Designing a small helical binder for a fungal lipid transfer protein

Our target is a phosphatidylglycerol/phosphatidylinositol transfer protein from the Boletales, possibly just one domain of it. The site is a patch of strands and neighboring loops.

Target sequence: MKFSTLFALPVLATAALAQQILIKSPVAGSKVGEGSKITVEIERPDFQSSSQEVAVVIAMNMCRPTCFPGQSLGHILYNGPFNPQVPNPNPDHLQPFQNFTVQVPPGFMGNSVLTVTHVALIGAGPIAWMEEQNVTLVVL

Starting binder, 77 residues: SSEDEENEAIIENLKVSIEALKIKLAAAGNDGKKRRKLRKFIRKTKSYLREAKADKSKARALYEKHYALVEELRRQQ

Structure prediction before any mutation:
């Protein structure tokens, strides 16, 4: 009687494709002046699934006291189209991104959260995709 | 615990707010009315910080008072 111990390695199924943006700038914990103009860089990594960009909303809220207040966005700094691009030429192999110049709301102070809400249409369906990404800032 | 994290966030936010108010005061120039108001807000915020450090069970109530002060300052810009 021969005992066979053939272990079939499971193939890692990466069937879940998520289209998630990254807030590349400002970085978490950045100190920004109230009322100042800042650049928000939003990267959308290329995914293998087709997508259509719908919009982004960039908002700030003061932490009260938690910095991830869920559904309350606070002050809207941008609401409009999202058209991420790569530089031409692209020697650093950057993912598509777009920079937005926004104003830190006058009168803000202390720990605050910058939230980017992103809406896209994914695949042939299409499936509606909605996500939020956030970063904590310190407003001086 | 999440309450301890919240209390630490409140204390840090009060410290940062004092720094922000001092920057505004330094930038106020010759506006005596604005300078007096900012000094008053700094004193109140420092008092909230001292009370919150002394008794963390009061921290959320003190933060709500601080937040109301920040909103008042914002309305008057």
């Amino acid at each position: 009687m021969k005992f066979s111990t053939l272990f079939a390695l499971p193939v890692l199924a990466t069937a879940a494709l998520a289209q998630q943006i990254l807030i590349k700038s400002p970085v978490a914990g950045s100190k920004v002046g109230e009322g100042s103009k800042i650049t928000v860089e939003i990267e959308r990594p290329d995914f293998q699934s087709s997508s259509q960009e719908v919009a982004v909303v960039i908002a700030m809220n003061m932490c009260r006291p938690t910095c991830f207040p869920g559904q309350s966005l606070g002050h809207i700094l941008y609401n409009g189209p999202f058209n991420p691009q790569v530089p031409n030429p692209n020697p650093d192999h950057l993912q598509p991104f777009q920079n937005f110049t926004v104003q830190v709301p006058p009168g803000f102070m202390g720990n605050s959260v910058l939230t980017v809400t992103h809406v896209a249409l994914i695949g042939a369906g299409p499936i509606a995709w909605m996500e939020e990404q956030n970063v904590t800032l310190v407003v001086l | 615990s999440s309450e301890d994290e919240e209390n630490e966030a409140i204390i840090e936010n009060l410290k940062v707010s004092i720094e922000a108010l001092k920057i505004k005061l330094a930038a106020a120039g010759n506006d005596g009315k604005k300078r007096r108001k900012l000094r008053k807000f700094i004193r109140k915020t420092k008092s909230y910080l001292r009370e919150a450090k002394a008794d963390k069970s009061k921290a959320r109530a003190l933060y709500e008072k601080h937040y109301a002060l920040v909103e008042e300052l914002r309305r008057q810009q």

The binder's first helix runs from target Pro65 past Asn111, Gly110 and Met109 to Val138, Leu140 and Glu34. Its third helix lies against target Met62, Arg64, Pro65, Gly107 and Met109. All the structures and effects we will discuss are computational, so each verdict comes from a prediction and not from an assay. We compare each variant with the best design so far, the reference, and every substitution is in the binder.

We begin with Y63F, in the third helix. Tyr63 rests on target Arg64 and Pro65 and hydrogen bonds to the backbone of Cys63. Predicted binding of the target after Y63F improves, and this variant becomes the reference. Phenylalanine keeps the packing without the hydrogen bond, which suggests that the ring is what matters and the hydroxyl does not repay the cost of shedding its water.

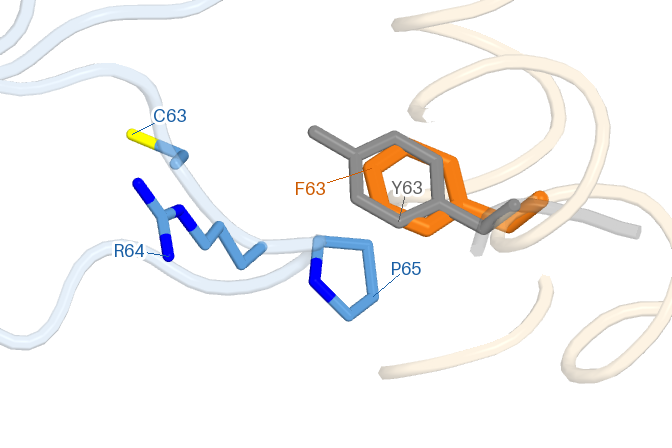
Y63F beside target Cys63, Arg64 and Pro65, with the old side chain gray, the new one orange and the target's residues blue. In every panel, a dashed line is a polar contact in that particular model; only those that persist from model to model count as bonds in the text.

Next is E12S/H66Y. Glu12 grazes target Asn111, and His66 has no steady partner. The E12S/H66Y substitutions enhance predicted affinity, and we carry both forward. Ser12 hydrogen bonds to Asn111, while Tyr66 only brushes target Met109. A short polar side chain may suit Asn111 better, though we cannot separate the two changes.

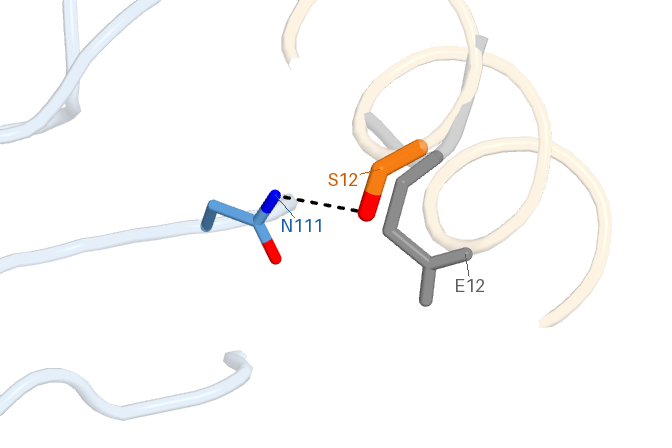
E12S beside target Asn111.

In E19P/F63I, we replace Glu19, which forms a salt bridge with target Lys31 and packs against Leu140, and Phe63, the ring on target Arg64 and Pro65. The pair is expected to lower affinity. Neither new residue holds a steady contact. Proline probably also disturbs the first helix, and isoleucine lacks the ring's reach.

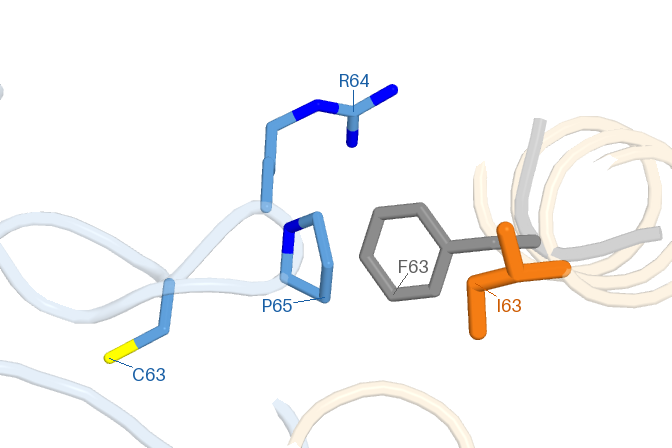
F63I beside target Cys63, Arg64 and Pro65.

Now take S17M/Y67F. Ser17 sits against target Met109, and Tyr67 against Met62 and Arg64. Modelled binding after S17M/Y67F deteriorates sharply. Both new residues keep those partners, but binder Arg74 and Gln77 lose hydrogen bonds to target His75 and Gly107. Perhaps the longer methionine shifts the binder, although the contacts do not settle this.

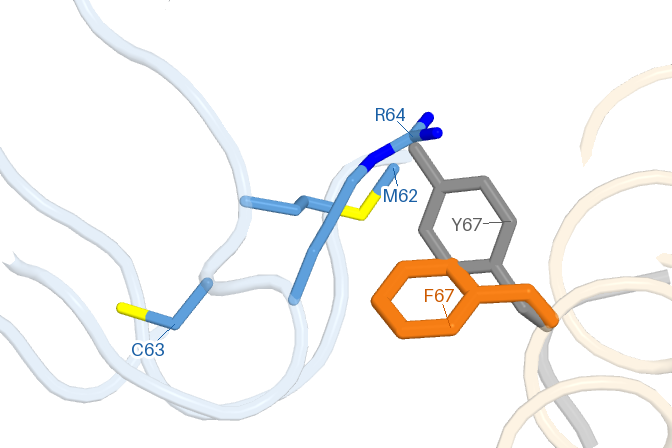
Y67F beside target Met62, Cys63 and Arg64.

I23V/Y67W changes that same tyrosine, along with Ile23, which lies on target Leu140. These substitutions enhance computed affinity, giving us a new reference. Val23 hardly reaches Leu140, while Trp67 stays on Met62 and Arg64, and binder Tyr66 settles against target Met109. The broad indole plausibly covers the methionine and the arginine's stem better, but neither change is tested alone.

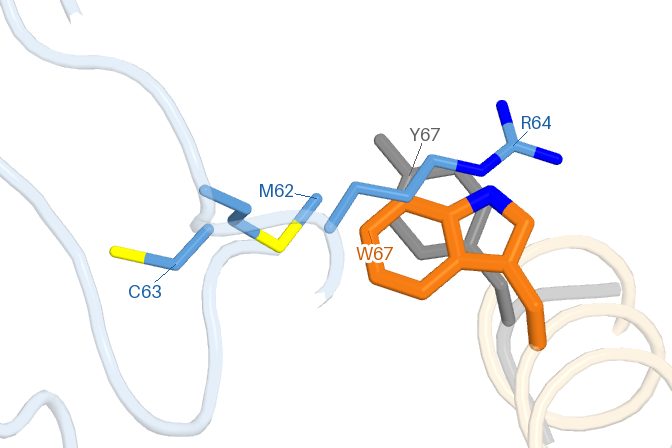
Y67W beside target Met62, Cys63 and Arg64.

In K24M/R60K, the outgoing Lys24 pairs with target Glu34 and leans on Met109, while Arg60 only skims target Arg64 and Pro65. This variant is expected to lower affinity greatly. Met24 keeps the packing but cannot make the salt bridge, and Lys60 has no steady contact. The missing charge pair is the likelier cause.

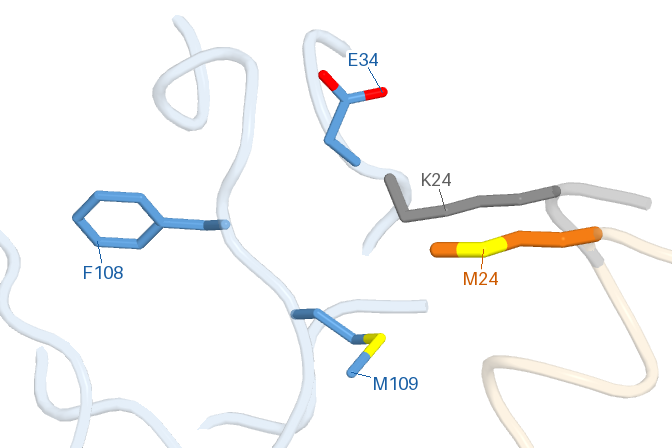
K24M beside target Glu34, Phe108 and Met109.

E19W/R74I replaces Glu19, the partner of target Lys31, and Arg74, which lies on target Met62 and Gly107 and hydrogen bonds to His75. Predicted binding after E19W/R74I deteriorates. Trp19 packs against Lys31 and Leu140, and Ile74 keeps only Met62. Hydrophobic contact seems a poor trade for the polar interactions given up.

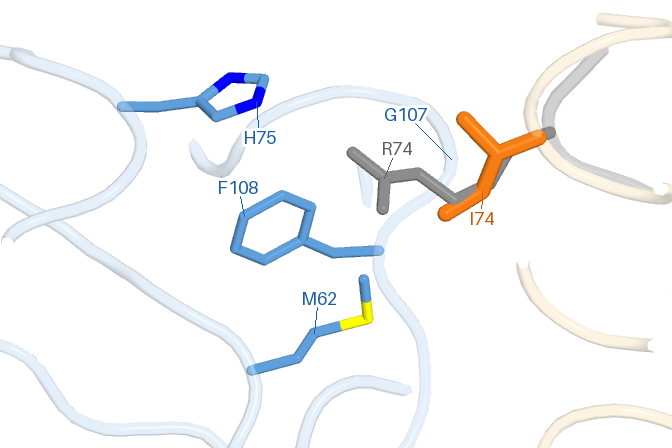
R74I beside target Met62, His75, Gly107 and Phe108.

F63Y/E64A alters two neighbors: Phe63, on target Arg64 and Pro65, and Glu64, which forms a salt bridge with that arginine. The substitutions reduce predicted affinity. Tyr63 regains its hydrogen bond to the target Cys63 backbone, and Ala64 loses touch. This agrees with the earlier preference for phenylalanine, and the lost salt bridge may add to the cost.

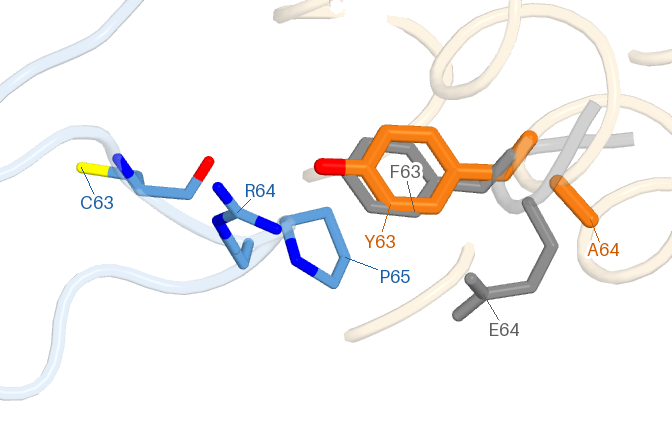
F63Y and E64A beside target Cys63, Arg64 and Pro65.

We come to I10L/E19A. Ile10 rests on target Pro65, and Glu19 engages Lys31 and Leu140. I10L/E19A is expected to lower affinity. Leu10 still meets Pro65, but Ala19 scarcely reaches Leu140 and offers Lys31 no charge. Binder Glu64 also loses its salt bridge, so weaker charge pairing is a reasonable explanation.

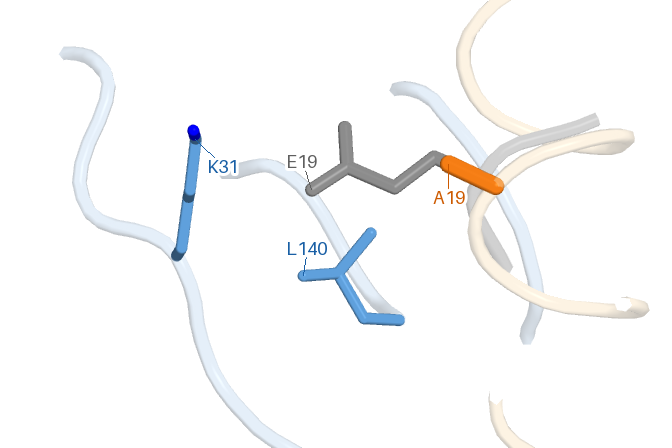
E19A beside target Lys31 and Leu140.

Consider L21V/K24N/W67D/Q77R. Leu21 and Lys24 contact target Met109, with the lysine also pairing with Glu34; Trp67 covers Met62 and Arg64; and Gln77 hydrogen bonds to the Gly107 backbone. Computed binding after these changes deteriorates severely. Val21 stays on Met109 and Asn24 loses contact, while Asp67 and Arg77 form salt bridges with target Arg64 and Glu34, respectively. The new bridges apparently cannot make up for losing the tryptophan's packing and the lysine.

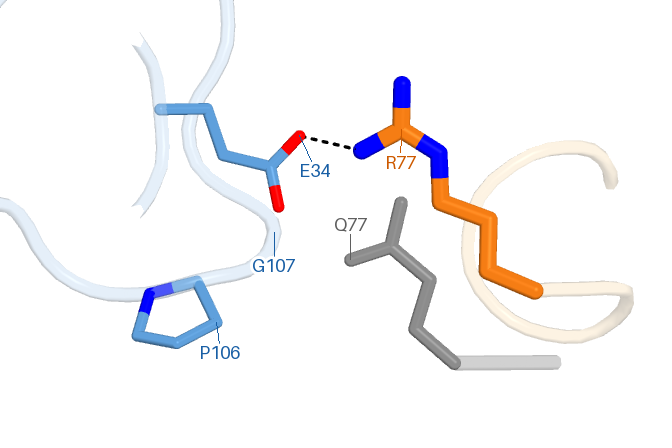
Q77R beside target Glu34, Pro106 and Gly107.

A9R/V16I changes Ala9, which sits against target Pro65 and Thr66, and Val16, against Gly110 and Val138. The substitutions strongly reduce predicted affinity. Arg9 only grazes its loop, Ile16 keeps the valine's partners, and binder Asn13 loses a hydrogen bond to the target Pro65 backbone. Extra bulk at either position may lift the helix away.

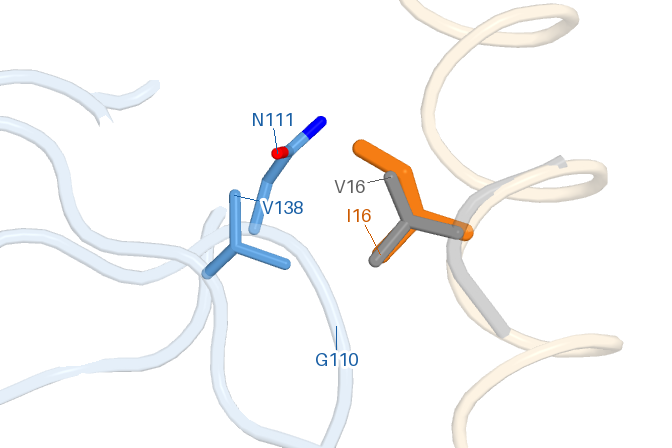
V16I beside target Gly110, Asn111 and Val138.

In E6Q/L21F/E64Y/W67Y, the outgoing Glu6 brushes target Pro65 and Thr66, Leu21 lies on Met109, Glu64 pairs with Arg64, and Trp67 covers Met62 and Arg64. This set is expected to lower affinity. Gln6 and Phe21 keep similar contacts, Tyr64 hardly touches the arginine, and Tyr67 retains the packing and adds a hydrogen bond to it. That bond may be worth less than the salt bridge and the larger ring.

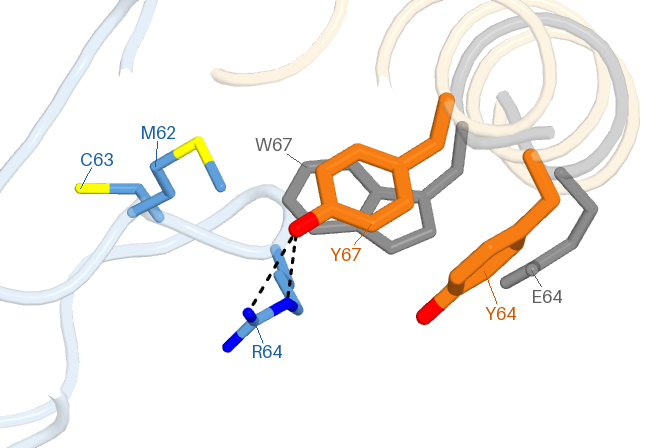
W67Y and E64Y beside target Met62, Cys63 and Arg64.

For S17Y/E19D, we start from Ser17, now only lightly touching target Met109 and Gly110, and Glu19, on Lys31 and Leu140. Predicted binding after S17Y/E19D deteriorates sharply. Tyr17 packs against Met109, but binder Tyr66 no longer does, and Asp19 makes no salt bridge. Aspartate seems too short despite its charge, and a large residue at 17 may again crowd the interface.

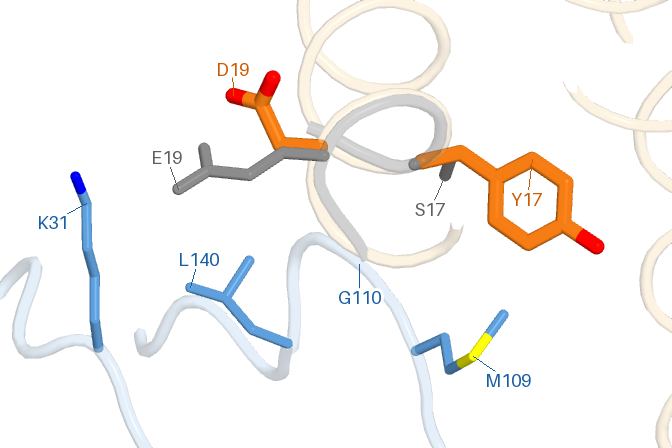
S17Y and E19D beside target Lys31, Met109, Gly110 and Leu140.

E6Y/I10V/N13S/S17G runs along the first helix. Glu6 grazes target Pro65, Ile10 packs against it, Asn13 hydrogen bonds to the backbones of Pro65 and Asn111, and Ser17 skims Met109 and Gly110. The substitutions enhance predicted affinity, and all four enter the reference. Tyr6 and Val10 lie on Pro65, while Ser13 and Gly17 make only faint contact. Binder Val23 and Val70 now pack against target Leu140 and Met109, respectively. Smaller side chains may let the binder sit closer, though no single change can take the credit.

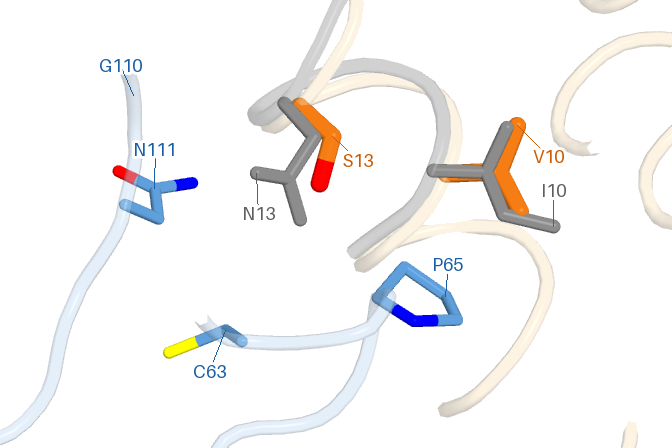
N13S and I10V beside target Cys63, Pro65, Gly110 and Asn111.

K24T changes only the lysine that contacts target Glu34 and Met109. It is expected to lower affinity greatly. The binder can no longer be placed on the target with confidence, so we have no new contacts to read. Threonine has neither the charge nor the length, and this isolated change suggests that Lys24 is an anchor.

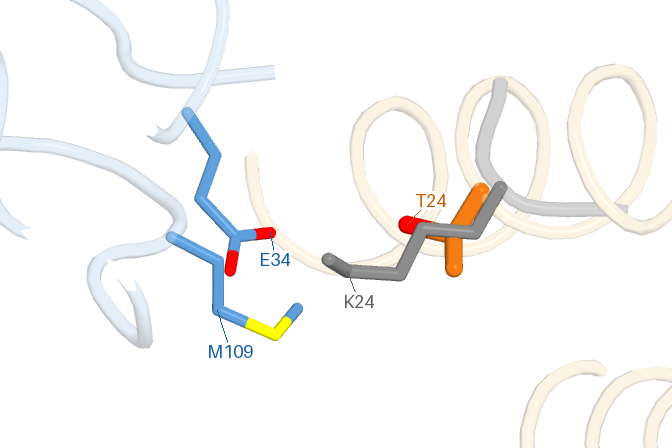
K24T beside target Glu34 and Met109, with the variant laid onto the earlier design's pose.

W67M/R74W replaces Trp67, on target Met62 and Arg64, and Arg74, which lies on Met62 and Gly107 and now hydrogen bonds to the glycine's backbone. Modelled binding after W67M/R74W deteriorates. Met67 only brushes its partners, and Trp74 keeps just the packing against Gly107. Both withdraw from Met62, which probably contributes, as may the lost hydrogen bond.

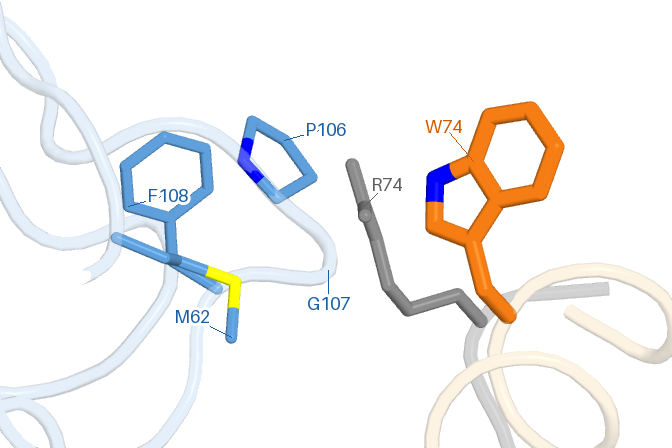
R74W beside target Met62, Pro106, Gly107 and Phe108.

In A9F/S13Y, we exchange Ala9, against target Pro65 and Thr66, and Ser13, just touching Pro65 and Asn111. The substitutions greatly reduce predicted affinity. No reliable bound arrangement emerges. Presumably there is too little room for these rings where the helix passes the target's loops.

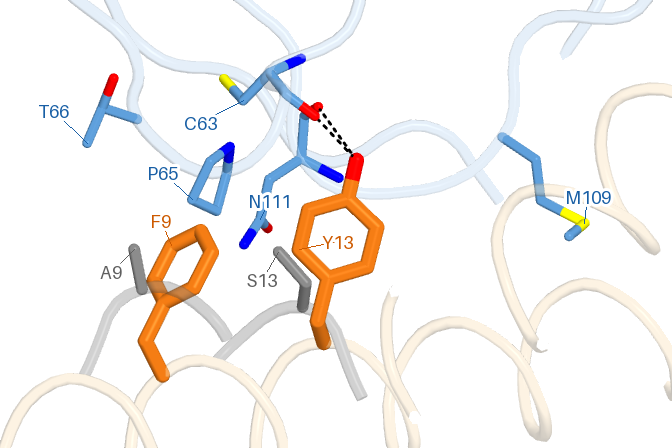
S13Y and A9F beside target Cys63, Pro65, Thr66, Met109 and Asn111.

S13V/R74K alters that same serine and Arg74, the partner of target Met62 and Gly107. It is expected to lower affinity steeply. The binder's position is again uncertain, so contacts cannot explain the result. Branched valine may crowd position 13, or lysine may fail to reproduce arginine's hydrogen bonding.

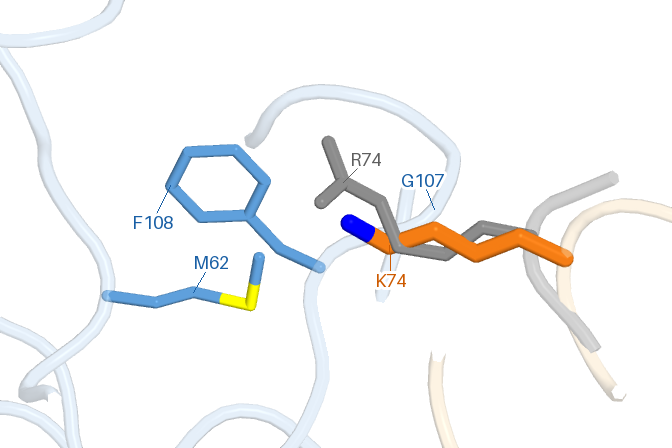
R74K beside target Met62, Gly107 and Phe108, with the variant laid onto the earlier design's pose.

Then we have S12P/V16A/K24F/Y66E. Ser12 hydrogen bonds to target Asn111, Val16 lies on Gly110, Asn111 and Val138, Lys24 holds Glu34 and Met109, and Tyr66 grazes Met109. Predicted binding after these changes deteriorates severely. There is no trustworthy pose to inspect. Losing Lys24 could be enough, and a proline within the helix is unlikely to help.

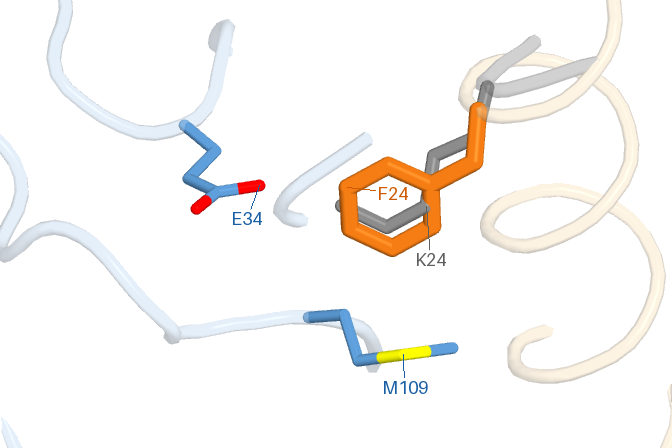
K24F beside target Glu34 and Met109, with the variant laid onto the earlier design's pose.

Our best design is therefore the reference set by E6Y/I10V/N13S/S17G, which also carries Y63F, E12S/H66Y and I23V/Y67W. It is predicted to bind far better than the starting design, with a confidently modelled interface.

Final binder: SSEDEYNEAVISSLKVGIEALKVKLAAAGNDGKKRRKLRKFIRKTKSYLREAKADKSKARALFEKYWALVEELRRQQ

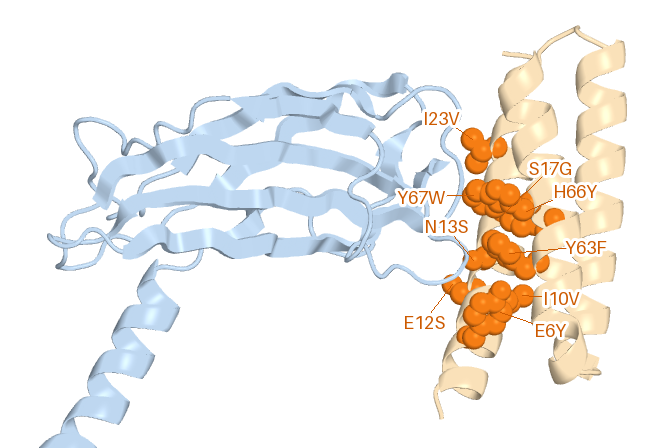
The whole final complex, with the target pale blue, the binder pale orange and the side chains that differ from the start as orange spheres.

So what does this target want? The predictions favor hydrophobic packing supported by charged side chains long enough to reach their partners. The clearest cases, each tested alone, are binder Lys24 against target Glu34 and Met109, and phenylalanine rather than tyrosine at 63, over target Arg64 and Pro65. Grouped changes also support Trp67 over target Met62 and Arg64, Glu19 opposite Lys31, Glu64 opposite Arg64, and Arg74 at Gly107.

Along the binder's first helix, the predictions favor small residues at 9, 13 and 17, serine at 12 for target Asn111, and modest hydrophobic side chains at 10, 16, 20, 21 and 23 against target Pro65, Val138, Met109 and Leu140. They argue against adding bulk at those small positions, putting proline in the helix, giving up the aromatic rings at 63 and 67, or shortening or neutralizing the charged anchors.